A binder for this site on the YdhG-like domain-containing protein from Eremococcus coleocola has a mixed chemical problem to solve. Across a patch of strands and loops, tyrosines and a methionine lie among histidines, glutamines and lysines, so a partner must cover greasy surface without stranding the polar groups beside it. Every structure and every effect on binding described here comes from computational prediction, and none has been measured.

The target sequence is MRRGARDLINKYIADQKPEHQEALEQVRQAIEAGLPQFTTTLAYQMPTYRDRKNLIHFSAQSKHIGIYPAAAAIEYFKDQLQDYALSKGTIKIPYDQLVPRHLLTQIAAWTYDHNQ

The starting design, a 94-residue minibinder, is DNFSPAETAARRADIRRRVDELRPKVEEARAAMVSDPEPVLLIVKYLRKTADQLEAALDQGSPESVLDREDDIEDADQALVDLREFIAEDAANQ

In the starting model, the binder's second helix lays Glu38, Pro39 and Leu42 against target Tyr68, and Ile43 and Tyr46 against target Tyr44. Its third helix meets Tyr44 through Ala79 and Asp82, and target Lys88 through Asp90 and Asn93.

With I43V and A79T present, the binder's predicted hold on the target loosens greatly. Both original side chains rest on target Tyr44, whereas the mutant cannot be placed with confidence. Valine removes a carbon and threonine adds a branched, polar group, so either could spoil the fit around that ring.

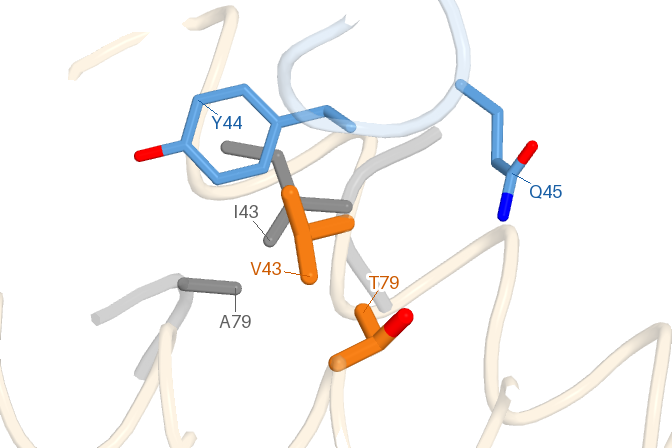
I43V and A79T near target Tyr44 and Gln45, with old side chains gray, new ones orange and target residues blue. The close-ups each come from a single predicted structure, whose polar contacts are dashed; only those that persist from model to model count as bonds in the text.

The mutant with L42A and E89A is predicted to fall far below the best design so far, still the starting one. Binder Leu42 lies against target Gln61 and Tyr68, while Glu89 makes no lasting contact. No reliable complex emerges. Lost leucine packing is the likelier cause, although the pair does not isolate it.

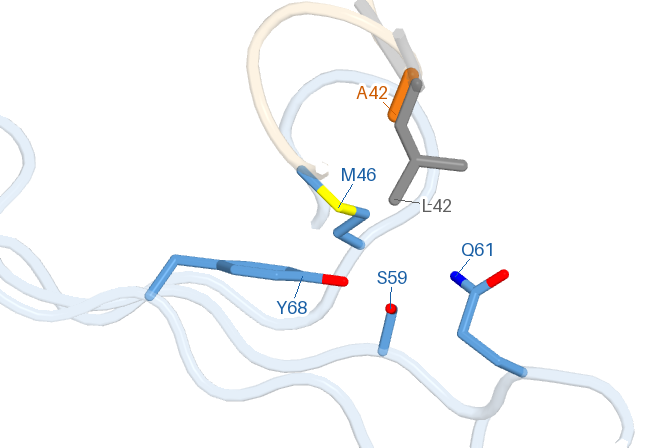
L42A with target Met46, Ser59, Gln61 and Tyr68.

Once E74D is introduced, the binder is expected to bind more tightly, and this becomes the best design so far. Neither glutamate nor the shorter aspartate at this third-helix position steadily touches the target, so the contacts do not explain the gain.

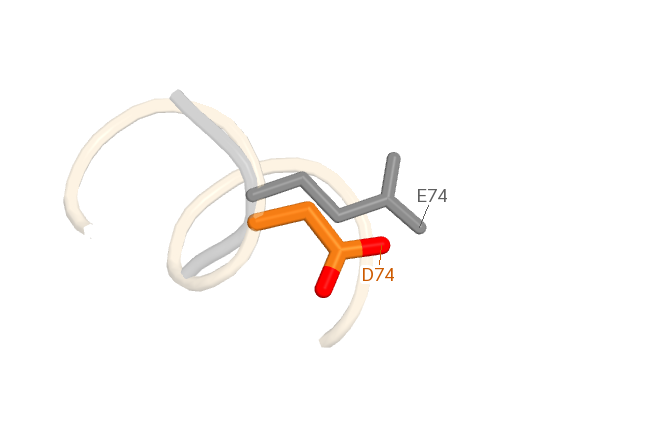
E74D, with no target residue close enough to draw.

Adding E38I and D90A sharply weakens the predicted grip. Binder Glu38 hydrogen-bonds to target His64 and Tyr68 and lies against Gln61 and Thr90, while binder Asp90 forms a salt bridge with Lys88. Neither replacement side chain can make those polar interactions, and the model finds no convincing placement.

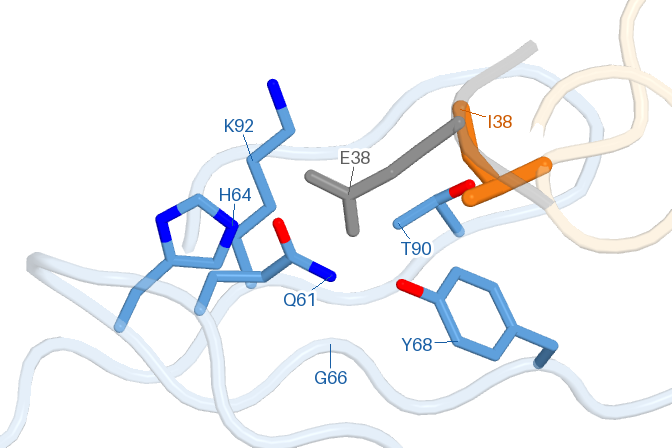
E38I among target Gln61, His64, Gly66, Tyr68, Thr90 and Lys92.

E38S alone is predicted to do far worse than the best design so far. Again the complex is too uncertain to read, but this time one mutation is responsible. Serine is polar, yet it lacks the charge and probably the reach that let glutamate engage target His64 and Tyr68.

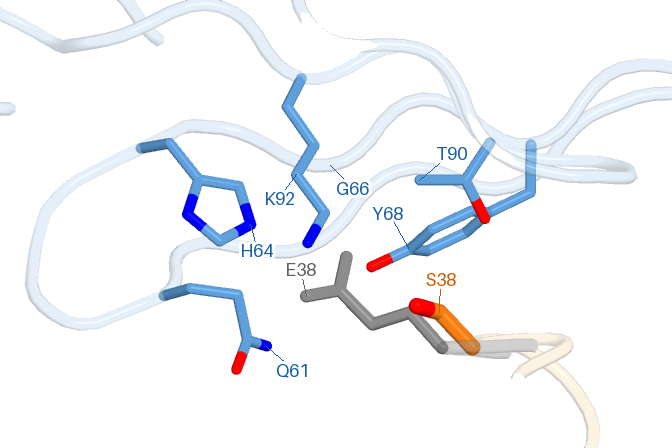
E38S, laid onto the earlier design's pose, with target Gln61, His64, Gly66, Tyr68, Thr90 and Lys92.

With P37S, the binder is expected to bind about as before, and the mutation is not kept. In the loop before the second helix, proline and serine alike only graze target Lys88. The salt bridge from binder Asp90 to that lysine disappears, at no evident net cost.

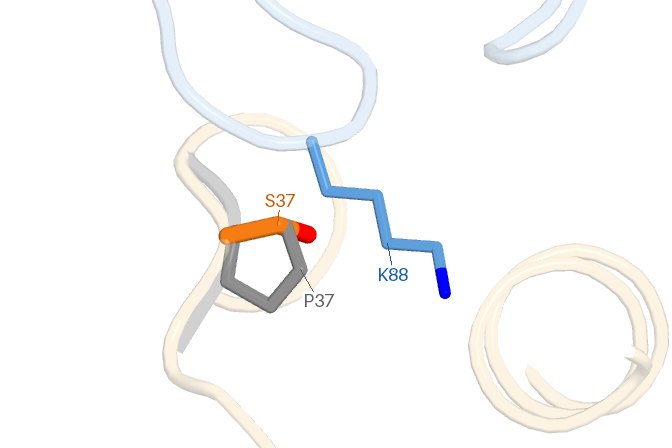
P37S beside target Lys88.

When K49S and D82N are present, the modelled hold loosens drastically. Binder Lys49 only brushes target Gln45, but Asp82 lies against Tyr44 and hydrogen-bonds to it. The mutant has no dependable placement. Neutral asparagine may be a poorer partner for the tyrosine, though a contribution from K49S cannot be excluded.

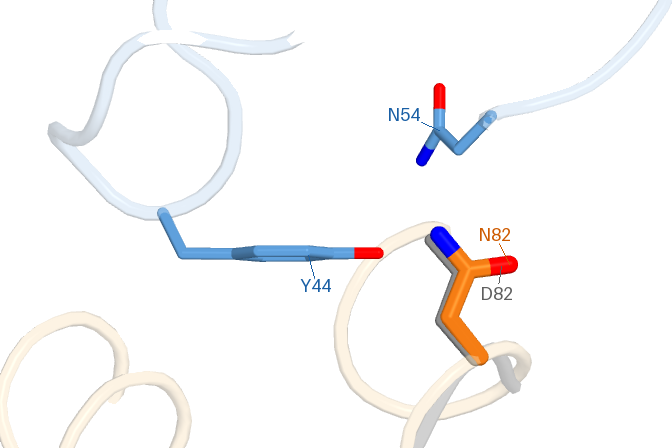
D82N, laid onto the earlier design's pose, near target Tyr44 and Asn54.

The pair P39F and N93D is predicted to far outperform the best design so far, and both are carried forward. Binder Pro39 touches only target Tyr68, whereas phenylalanine reaches Tyr44, Met46 and His57 as well, plausibly because a broad ring suits this cluster of aromatic and sulfur-containing side chains. At the end of the third helix, Asp93 turns a glancing contact with target Lys88 into a salt bridge. This mutant alone cannot apportion the credit.

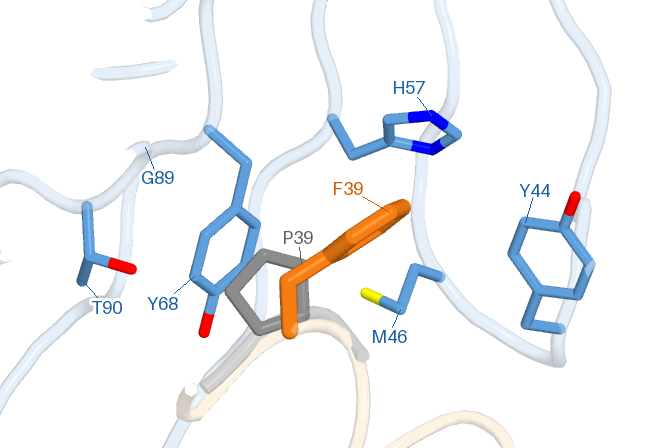
P39F with target Tyr44, Met46, His57, Tyr68, Gly89 and Thr90.

Once L42I is made, predicted binding weakens. Binder Leu42 now touches target Met46, Gln61 and Tyr68, and isoleucine keeps only Met46 and Tyr68. Binder Phe39 also loses target Tyr44, and new hydrogen bonds from binder Asp36 to target Ser87 and the Gly89 backbone do not compensate. The two side chains are isomers, which suggests that shape matters here.

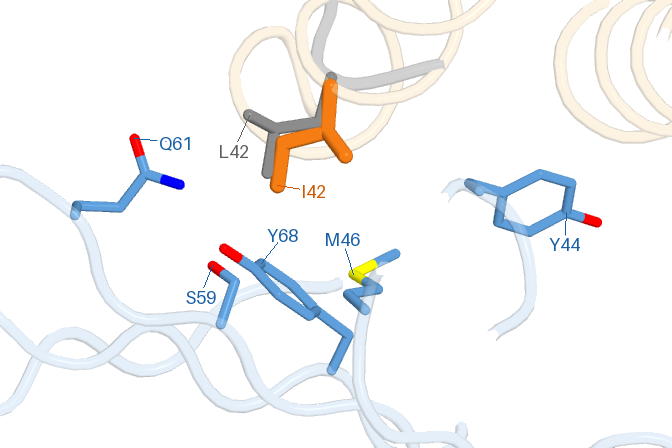
L42I with target Tyr44, Met46, Ser59, Gln61 and Tyr68.

With L42R, the computed hold also slackens. Arginine keeps contact with target Gln61 and adds a hydrogen bond to it, but gives up Met46 and Tyr68. One polar bond appears to be a poor exchange for that nonpolar packing.

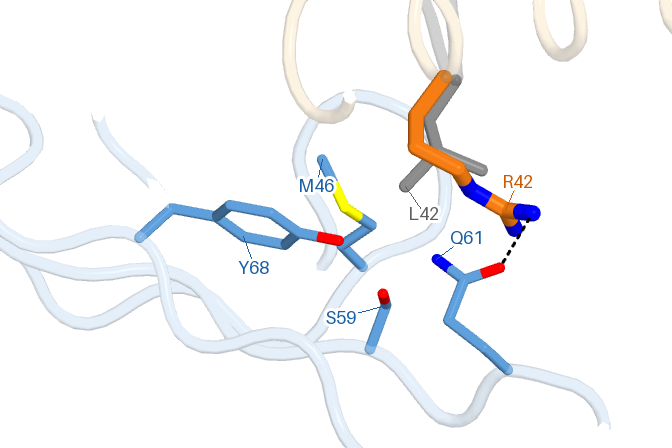
L42R with target Met46, Ser59, Gln61 and Tyr68.

E38D with L42F is predicted to trail the best design so far by a wide margin. Aspartate retains the salt bridge that binder Glu38 by now makes with target Lys92, but loses the hydrogen bonds to His64 and Tyr68 and all of its packing. Phenylalanine keeps only Met46 of leucine's three partners. A shortened acid and an oversized ring could each contribute.

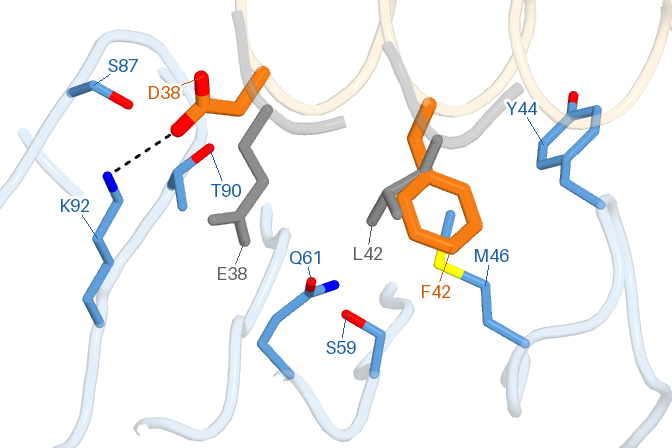
E38D and L42F with target Tyr44, Met46, Ser59, Gln61, Ser87, Thr90 and Lys92.

Given K45Q, the binder is expected to bind much as it does already, so the lysine stays. Although this position is on the second helix, neither side chain engages the target consistently.

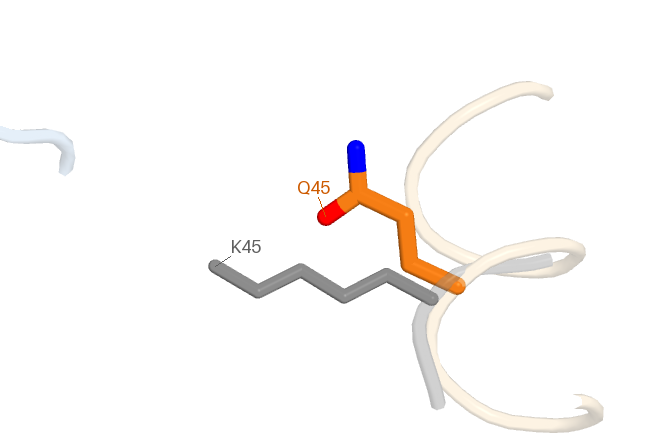
K45Q, with no target residue in drawing range.

With Y46V and D82M present, the predicted grip becomes far weaker, leaving no trustworthy complex. Binder Tyr46 covers target Tyr44 and Gln45 with a ring much larger than valine, and methionine cannot reproduce the hydrogen bond from Asp82 to Tyr44. Both mutations disturb partners of the same tyrosine, and their effects cannot be separated.

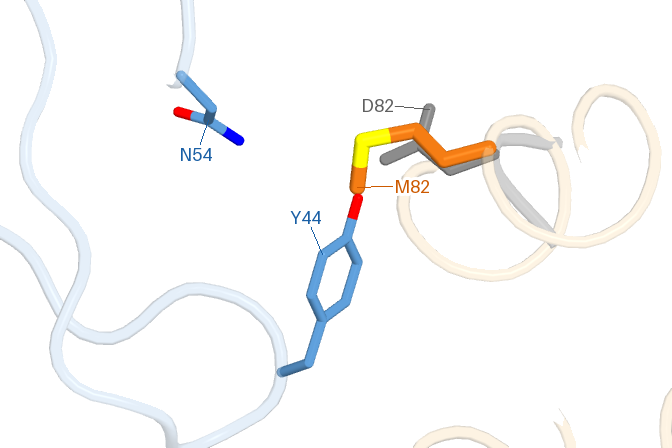
D82M, laid onto the earlier design's pose, near target Tyr44 and Asn54.

D93A is predicted to roughly match the best design so far, which keeps its aspartate. Alanine gives up the salt bridge and merely skims target Lys88. If that bridge is so dispensable, Phe39 probably supplies most of the earlier joint gain.

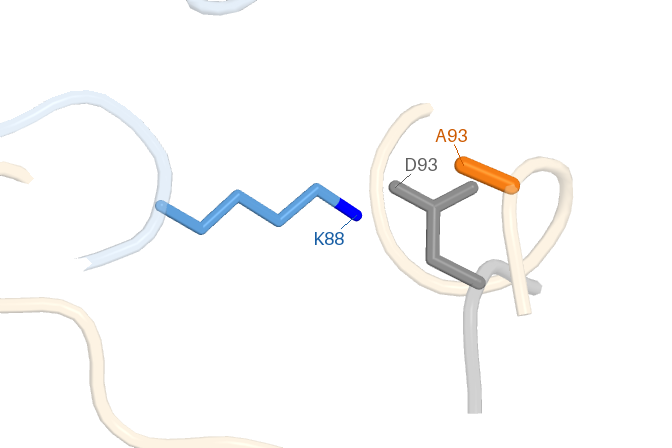
D93A beside target Lys88.

Once E38M is introduced, the binder is expected to bind more loosely. Methionine still lies against target Gln61 and Thr90, but the bonds to His64, Tyr68 and Lys92 are gone, and binder Leu42 loses Gln61. Taken with the serine and aspartate mutants, this suggests that the position needs length and a carboxylate together.

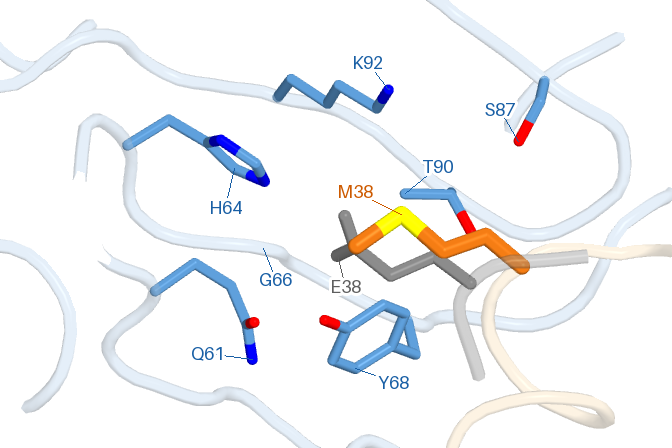
E38M among target Gln61, His64, Gly66, Tyr68, Ser87, Thr90 and Lys92.

When P37S is tried again, now alongside Phe39 and Asp93, the predicted hold tightens, and the mutation is kept. Proline has no persistent contact here, while serine rests on target Lys88 and hydrogen-bonds to its backbone. Binder Ser35 also meets Lys88, and the Asp36 backbone bonds to target Ser87. Perhaps, with Pro39 already replaced, removing this proline lets the loop settle against the target.

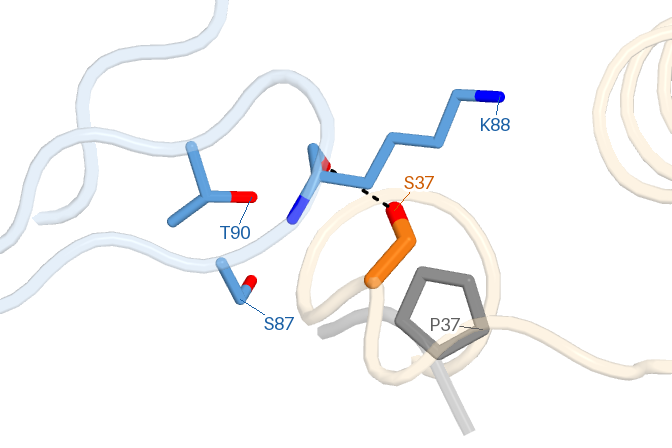
P37S with target Ser87, Lys88 and Thr90.

R18K with R84K is predicted to stand about level with the best design so far, and neither is adopted. These positions, on the first and third helices, keep their positive charge and have no sustained target contact before or after.

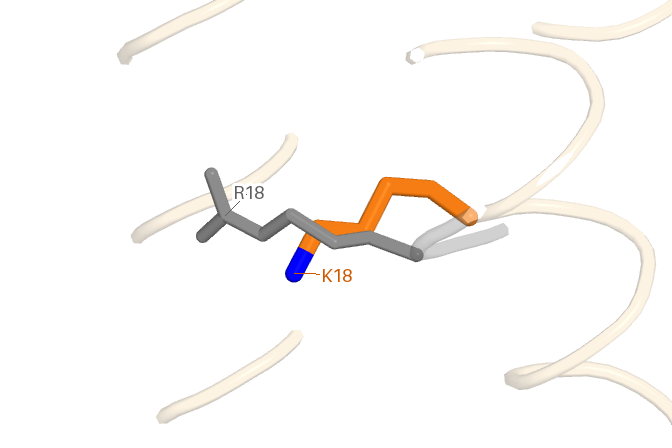
R18K, with no target residue near enough to show.

The best design overall carries P37S, P39F, E74D and N93D. Its interface is confidently modelled, and it is predicted to bind far better than the start.

Its sequence is DNFSPAETAARRADIRRRVDELRPKVEEARAAMVSDSEFVLLIVKYLRKTADQLEAALDQGSPESVLDREDDIDDADQALVDLREFIAEDAADQ

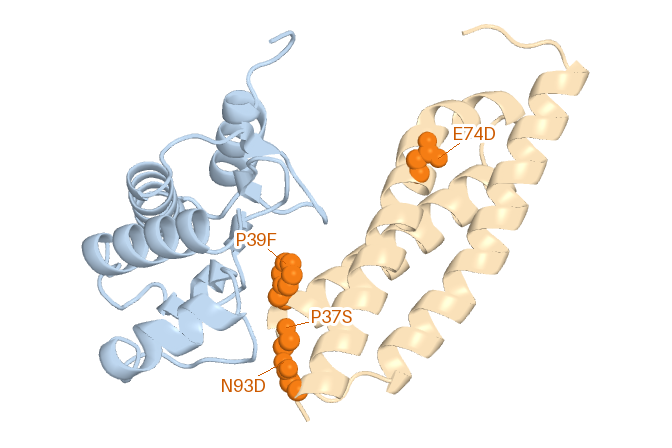
The final complex, with the target pale blue, the binder pale orange and side chains that differ from the start as orange spheres.

For this target, the predictions favor glutamate at binder position 38, reaching target His64 and Tyr68, and phenylalanine at 39, spanning Tyr44, Met46, His57 and Tyr68. Position 42 does best with leucine against Met46, Gln61 and Tyr68. Around target Tyr44, they favor keeping nonpolar Ile43, aromatic Tyr46, small Ala79 and hydrogen-bonding Asp82, although these were only tested in pairs of mutations. Serine at 37 helps the loop meet target Ser87 and Lys88, but its predicted benefit depends on the surrounding sequence. Binder Asp90 and Asp93 complement Lys88, though the latter seems optional, and Asp74 is favored for no visible reason. The changes to avoid are shortening or neutralizing Glu38, reshaping or charging Leu42, and stripping away the partners of target Tyr44.